The target is a plasmid stabilization system protein from Flavobacteriia.

Target sequence: MDFELKLTLDVEAQIEIEKAIEYYETLQEGLGREFYYYLEGYFKTLQLGNVFFQIKRKPVFRELALKRFPYVIIYEHIEDEIYIYSVFNTQQNPKKKKRH

Starting minibinder sequence: QSAQAAMYRRFFQRRFGGSTEREAIIAAVQEIFREVFGEEGEEEARQLPRKSNAEIVEIFEQRLGSLSYAEAFQALAVIVVLQQ

Folding the sequences together gives this model.
């Protein structure tokens, strides 16, 4: 049996990640890569969904905040797939954070 | 702007399928309503089929400020889908 779920990034999440990488690289050379590898660690943890068996049959729409960066992963687990809808910057404009 | 709308439509289609029939869409909206507002909202959820799209959108819009990021995402998806 497979122990890792398929993980798919929505095109919007991909764009948000790229923007975050570019931003952090302007702050410090190599920081964008550090952000990406840190985020990838979270994605790997989500793919080990077997450790969260409490939610088996129904989709669970969830958020998972990164500890080291002000971002929230908005995702869903449907059957054998983790789908990442957004990697949202929690310091952005309230319009994007709360209503848009 | 249309990219974000497309994202919300992809969410709706992935979770509930691609039906364009109002009955199916409202059933999906009811499920989101129950998930976001819980058991306290059950009676209100049951009344949604009797409401117009505009009325349903208003209910979600007025409550956006109190929602978590994941809840707000789902509410915005409803708003986008019903405002076509």
């Amino acid at each position: 049996m497979d122990f890792e779920l398929k993980l798919t990034l929505d095109v919007e999440a991909q764009i948000e990640i790229e923007k975050a990488i570019e931003y952090y690289e302007t702050l410090q050379e190599g920081l964008g890569r550090e952000f990406y590898y840190y985020l990838e660690g979270y994605f790997k943890t989500l793919q080990l969904g077997n450790v969260f068996f409490q939610i088996k049959r129904k989709p669970v729409f969830r958020e998972l905040a990164l500890k080291r960066f002000p971002y929230v992963i908005i995702y869903e687990h449907i059957e054998d797939e983790i789908y990442i809808y957004s990697v949202f910057n929690t310091q952005q404009n309230p319009k994007k954070k709360k209503r848009h | 702007q249309s990219a974000q709308a497309a994202m919300y439509r992809r969410f709706f289609q992935r979770r509930f399928g691609g039906s364009t029939e109002r009955e199916a869409i409202i059933a999906a909206v009811q499920e989101i309503f129950r998930e976001v507002f819980g058991e306290e909202g059950e009676e209100e959820a049951r009344q949604l089929p009797r409401k117009s799209n505009a009325e349903i959108v208003e209910i979600f819009e007025q409550r956006l400020g109190s929602l978590s990021y994941a809840e707000a995402f789902q509410a915005l998806a409803v708003i986008v889908v019903l405002q076509q």

Every structure and binding effect described here is computed, not measured.

The first mutant changes the binder's Arg15 to Phe. This helix 1 arginine forms a salt bridge with target Glu76. The mutant ranks far worse than the parent, meaning the best design so far, and cannot be placed reliably on the target. An aromatic ring probably cannot replace the charge pairing.

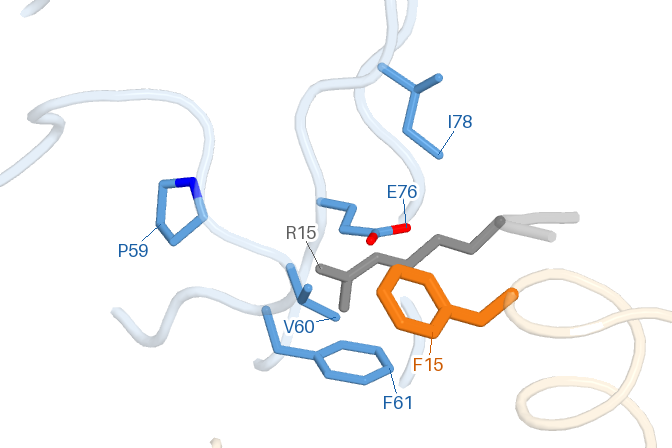
Arg15 to Phe near target Phe61, Glu76 and Ile78, with the old side chain gray, the new one orange and target residues blue. Throughout, dashed lines are the polar contacts of just the one model drawn; some don't hold up in repeat predictions, and the text doesn't count them.

Next comes Gln4 to Glu, at a helix 1 position that grazes target Glu12. The ranking hardly moves, so the parent stays. The glutamate rests against target Lys97, a contact that seems to add little.

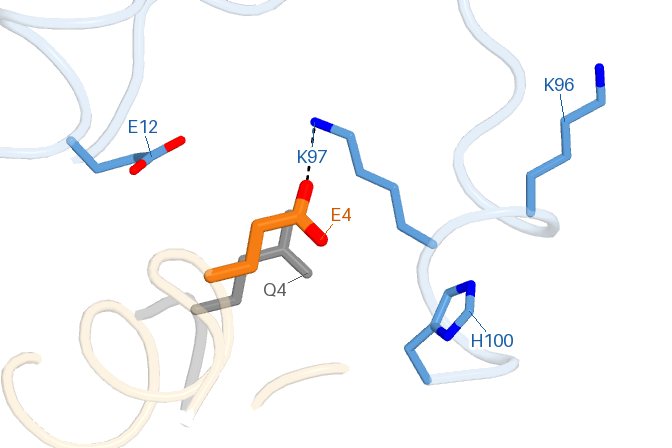
Gln4 to Glu, with target Glu12 and Lys97.

Phe11 to Arg, Ala70 to Phe and Leu76 to Arg arrive together. Phe11 lies against target Phe61 and Tyr85. In helix 5, Ala70 nestles against target Phe61, Arg62 and Glu63, with a backbone hydrogen bond to Glu63, while Leu76 has no consistent partner. The result is a far poorer predicted binder with no dependable pose. Charge in an aromatic patch or crowding at position 70 could be responsible.

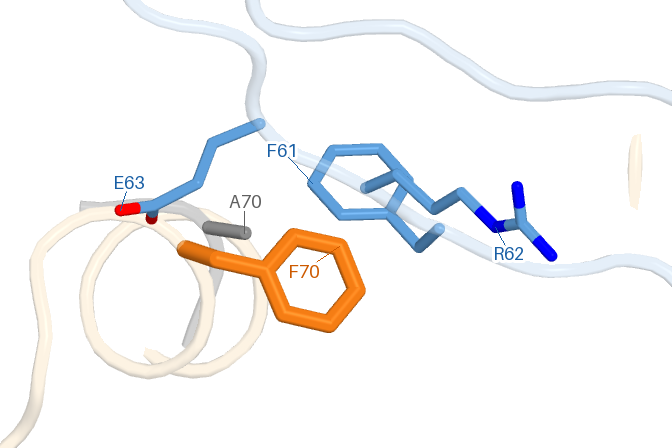
Ala70 to Phe laid onto the parent's pose, with target Phe61, Arg62 and Glu63.

Another mutant pairs Arg10 to Lys with Phe11 to Val. Arg10 makes a salt bridge to target Asp10, next to Phe11's aromatic contacts. The pair comes out behind in the prediction, and its placement is uncertain. Both replacements keep the general chemistry but have less reach, which may matter at either position.

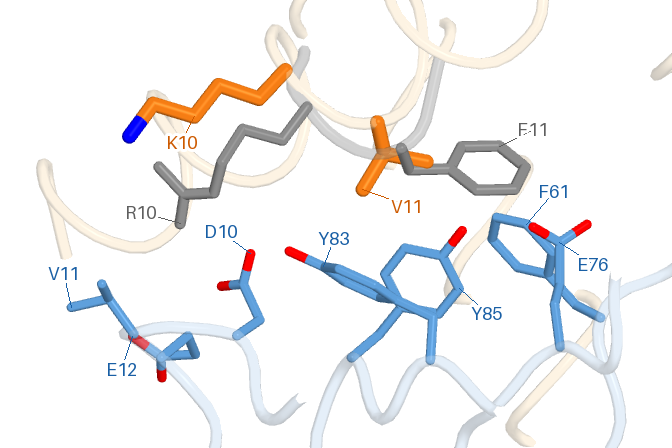
Arg10 to Lys and Phe11 to Val, with target Asp10, Phe61 and Tyr85.

Met7 to Arg and Ala70 to Glu alter both contact helices. Met7 leans on target Glu12, and Ala70 on the target strand from Phe61 to Glu63. The modelled interface improves, and this mutant becomes the parent. Arg7 touches target Asp10 and Glu12, forms a salt bridge with Glu16 and hydrogen bonds to the backbone of Tyr85, while Glu70 keeps alanine's contacts. A positive charge among acidic residues is the likely benefit, though this pair alone cannot establish that.

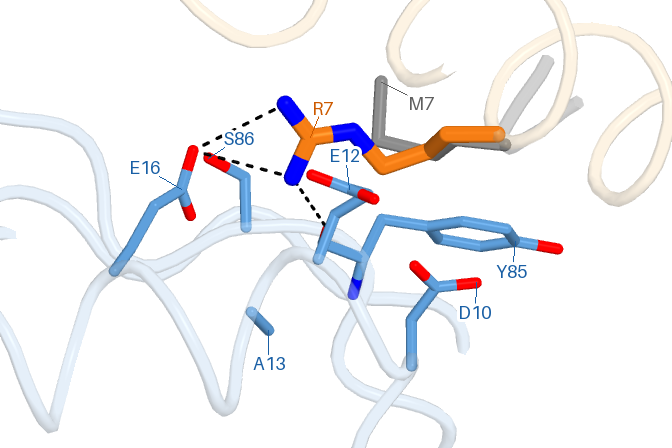
Met7 to Arg, with target Asp10, Glu12, Glu16 and Tyr85.

Tyr69 to Arg replaces a helix 5 ring that lies across target Glu63, Val72, Phe88 and Thr90, with a backbone hydrogen bond to Glu63. This mutant ranks far worse. In a shifted pose, the arginine forms a salt bridge with Glu63 and still reaches Phe88 and Thr90, and binder Glu70 gains a hydrogen bond to the Glu63 backbone. These polar gains apparently cannot make up for a ring on a largely hydrophobic surface.

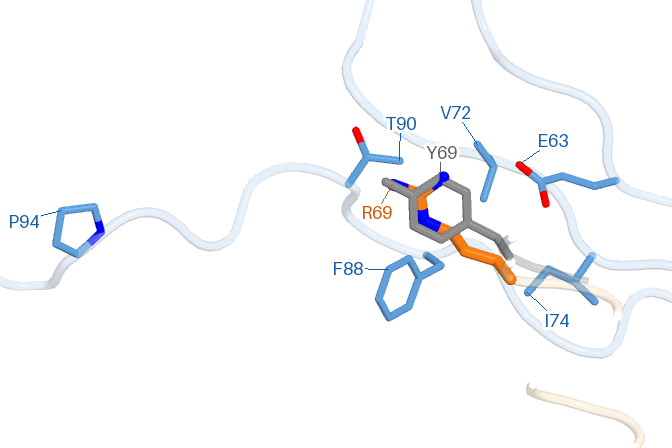
Tyr69 to Arg, with target Glu63, Val72, Phe88 and Thr90.

The next mutant combines Ala3 to Ser, Arg14 to Lys and Gln83 to Ser. Ala3 and Gln83 only brush target Glu12 and Arg99, respectively, whereas Arg14 in helix 1 pairs with target Glu81 and lies along Tyr83 and Tyr85. The combination is expected to hurt badly, and no trustworthy pose emerges. Losing arginine's flat, charged tip beside the tyrosines is a plausible cause, but it is not tested alone.

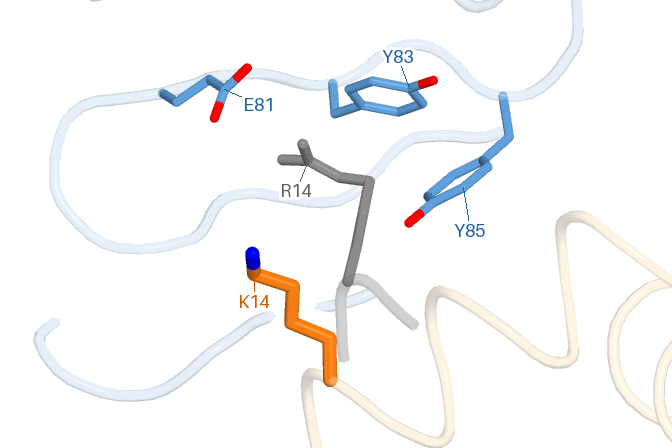
Arg14 to Lys laid onto the parent's pose, with target Glu81, Tyr83 and Tyr85.

Glu70 to Ala restores the starting residue where the glutamate touches target Phe61, Arg62 and Glu63. It comes out ahead in the prediction and is carried forward. The pose shifts, with alanine against Phe61 and Glu63 and the backbone hydrogen bond intact, suggesting that a small side chain fits this close approach better. The new parent differs from the start only by Arg7, which therefore earns the credit for the earlier gain.

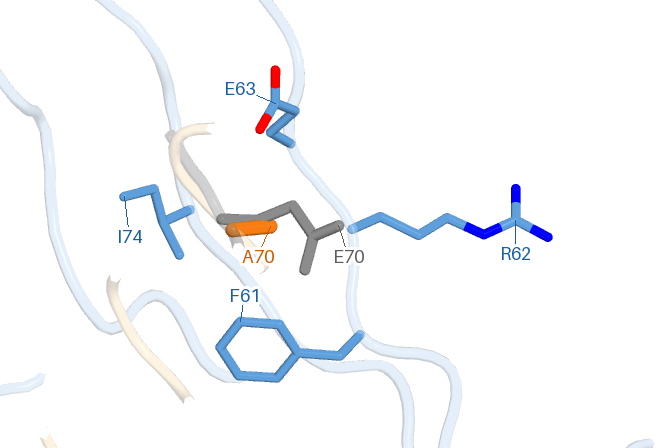
Glu70 to Ala, with target Phe61, Arg62 and Glu63.

Ala5 to Ser is tried with Gly65 to Pro. Ala5 makes no lasting target contact, and Gly65 in helix 4 skims target Lys98. The prediction is essentially unchanged, and neither mutation is kept. Ser5 stays free, Pro65 grazes target Lys95, and a shift in pose takes binder Ala3 off target Glu12. Both mutated positions look peripheral.

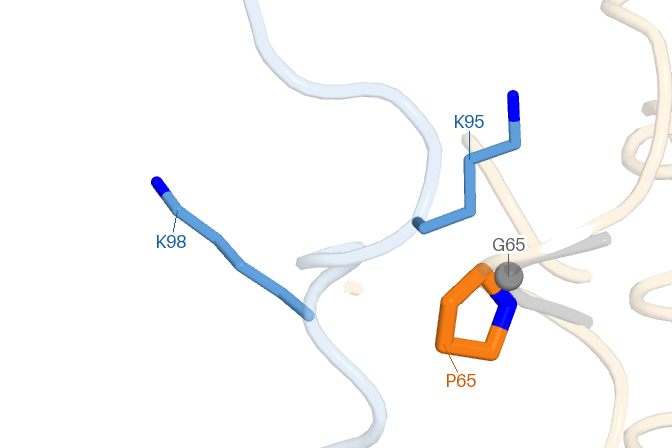
Gly65 to Pro, with target Lys95 and Lys98.

Ala3 to Lys and Arg7 to Gln both face the target's acidic patch, where Ala3 touches target Glu12 and Arg7 bridges to target Glu16. The modelled interface deteriorates sharply. Gln7 keeps the Glu12 contact and the hydrogen bond to target Tyr85 but loses the salt bridge, and Lys3 hardly reaches Glu12. As the pose moves, binder Arg15 settles against target Glu76 and binder Ser68 loses its hydrogen bond to target Glu63. The missing charge at position 7 probably matters, though Lys3 may contribute.

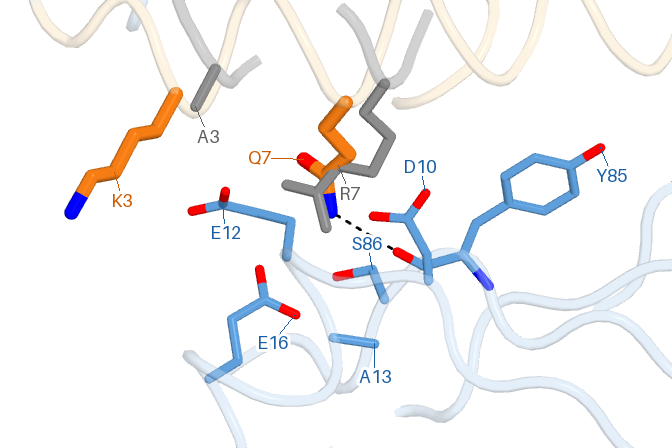
Arg7 to Gln and Ala3 to Lys, with target Asp10, Glu12, Glu16 and Tyr85.

Phe11 to Glu comes with Gly65 to Ser, changing the ring against target Phe61 and Tyr85 and the glycine near target Lys98. This mutant falls far behind in the prediction and finds no convincing placement. Every mutant that has removed Phe11 has lost ground, which suggests that the patch needs a large hydrophobic partner, although each carried other mutations.

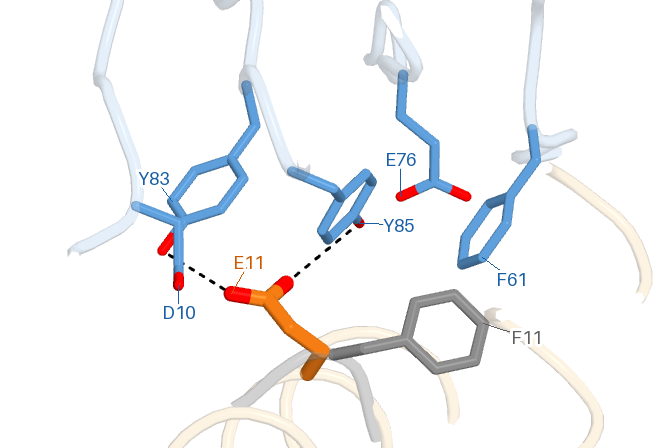
Phe11 to Glu, with target Phe61, Glu76 and Tyr85.

Tyr8 to Leu changes a helix 1 residue that only just reaches target Arg99. It ranks far worse. Leu8 has no regular partner, and the shifted binder loses contacts from its Ala3, Arg7 and Ser68 to target Glu12, Asp10 and Glu63, respectively. Tyrosine's own target contact does not explain so large an effect; perhaps it helps hold the binder's helices in position.

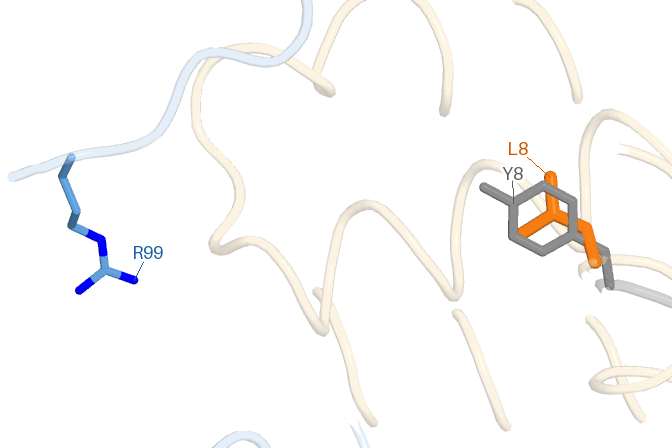
Tyr8 to Leu, with target Arg99.

Ala3 to Leu enlarges a side chain that sits against target Glu12. The mutant is a poorer predicted binder. Leucine leaves Glu12 and merely brushes target His100. Its bulk may fit poorly here, since the Glu12 contact has been lost before without a penalty.

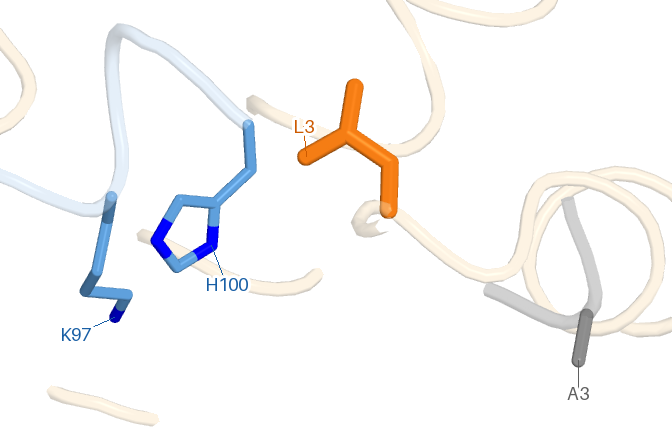
Ala3 to Leu, with the parent laid onto the new pose, near target Lys97 and His100.

Gly65 to Tyr puts a ring where helix 4 passes target Lys98. The mutant ranks about level with the parent and is set aside. Tyrosine leans on target Lys95, while the pose shifts and binder Ala3 leaves target Glu12. Added contact with the target's tail seems to bring no net benefit.

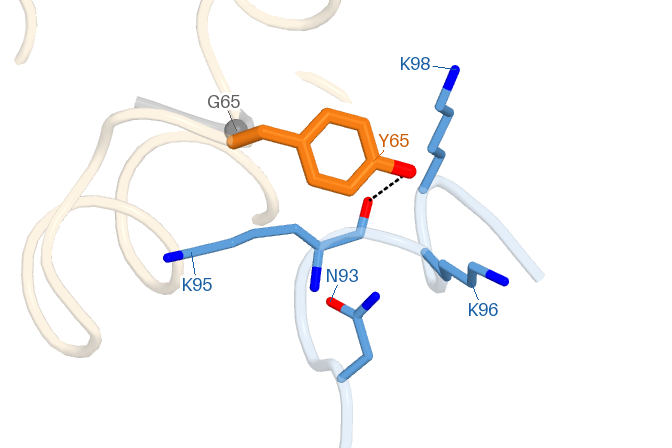
Gly65 to Tyr, with target Lys95 and Lys98.

Arg14 to Leu is paired with Ser68 to Asp. Arg14 bridges to target Glu81 and touches Tyr83, while Ser68, in the loop before helix 5, hydrogen bonds to target Glu63. Together they are expected to hurt greatly, and the pose becomes unreliable. Leucine cannot form the salt bridge and aspartate may repel Glu63, so either could be to blame.

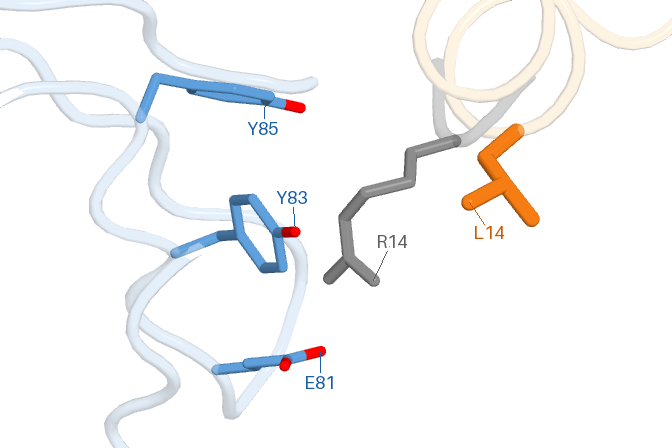
Arg14 to Leu laid onto the parent's pose, with target Glu81, Tyr83 and Tyr85.

Ala72 to Ile adds bulk at a helix 5 position in glancing contact with target Lys97. Predicted binding stays much the same, and the parent is retained. Isoleucine meets target Pro94 and Lys95, while binder Ala3 loses target Glu12. Again, touching the tail appears to earn little.

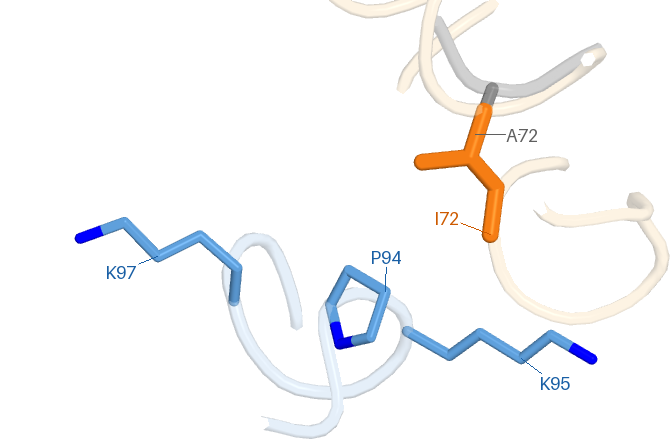
Ala72 to Ile, with target Pro94, Lys95 and Lys97.

Ala5 to Ser, Ser68 to Lys and Leu76 to Arg are made together. Ala5 has no steady partner, Ser68 hydrogen bonds to target Glu63, and Leu76 in this parent rests against target Lys97 and Arg99. The mutant ranks better, and all three mutations pass into the new parent. In its shifted pose, Ser5 remains free, Lys68 and Arg76 only graze target Glu63 and Asn93, respectively, and binder Ala3 leaves target Glu12. These contacts do not explain the gain. Extra positive charge may suit the acidic site, but no single mutation can be credited.

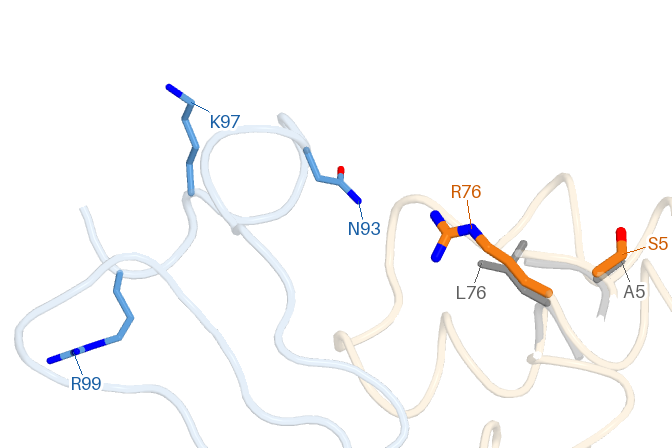
Leu76 to Arg and Ala5 to Ser, with target Asn93, Lys97 and Arg99.

Arg15 to Gln accompanies Phe73 to Tyr. Arg15 pairs with target Glu76, and Phe73 in helix 5 sits against target Phe61, Ile74 and Tyr85. The modelled interface deteriorates greatly. Gln15 offers Glu76 a hydrogen bond in place of the salt bridge, and Tyr73 keeps the ring's contacts and adds target Ser86. Binder Arg7 and Ala70 lose touch with target Asp10 and Arg62, respectively. The cost could come from the lost charge, a hydroxyl in a hydrophobic patch, or both.

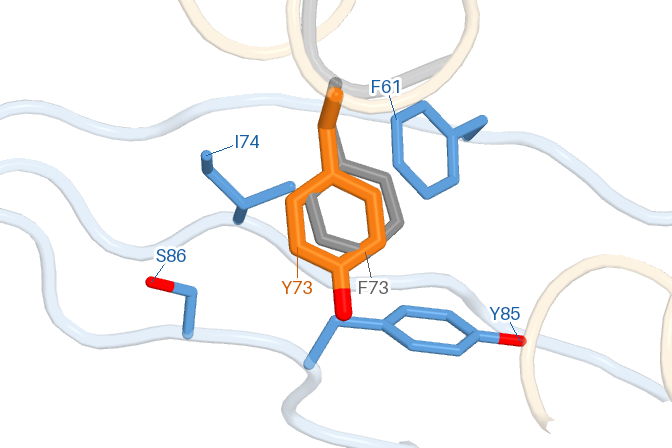
Phe73 to Tyr, with target Phe61, Ile74, Tyr85 and Ser86.

Arg15 to Val, Leu67 to Phe and Phe73 to Ile change the same salt bridge and ring, plus a loop residue with no stable target contact. The result is a far poorer predicted binder whose position is unresolved. Short, branched side chains probably replace neither the charge at 15 nor the flat surface at 73, though an effect of Phe67 cannot be excluded.

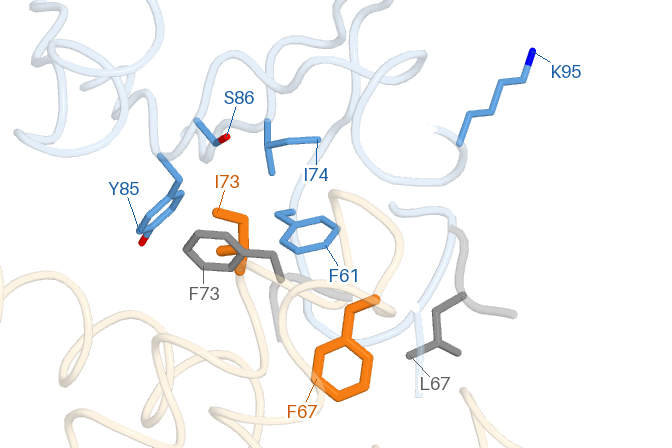
Phe73 to Ile and Leu67 to Phe, with target Phe61, Ile74, Tyr85 and Lys95.

The best design overall carries Ala5 to Ser, Met7 to Arg, Ser68 to Lys and Leu76 to Arg. It ranks far better than the start, and its interface is predicted with confidence.

Final sequence: QSAQSARYRRFFQRRFGGSTEREAIIAAVQEIFREVFGEEGEEEARQLPRKSNAEIVEIFEQRLGSLKYAEAFQARAVIVVLQQ

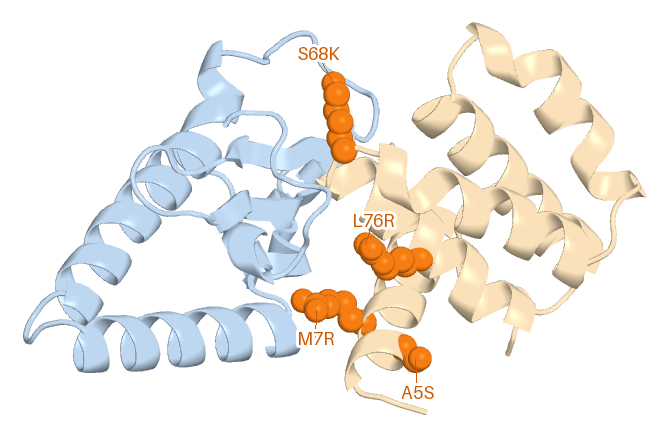
The final complex, with the target pale blue, the binder pale orange and side chains that differ from the start as orange spheres.

Against this target, the predictions favor an aromatic center bordered by positive charge. On helix 1, binder Arg7, Arg10, Arg14 and Arg15 pair with target Glu16, Asp10, Glu81 and Glu76, respectively. Binder Phe11 and Phe73 cover the patch around target Phe61 and Tyr85, with binder Gln74 alongside, while binder Tyr69 spreads over target Val72, Ile74, Phe88 and Thr90. Binder position 70 does best as a small alanine, its backbone joining that of Tyr69 in hydrogen bonding to target Glu63. The evidence is most direct for Arg7, Tyr69 and Ala70, and for keeping Arg15; Gln74 is untested, and the others were changed only in combination.

The predictions argue against neutralizing or shortening those arginines, making the aromatic residues smaller or more polar, and enlarging binder Ala3 or Ala70. They also favor keeping binder Tyr8 despite its slight contact, and give little reward for extra bulk directed at the target's tail.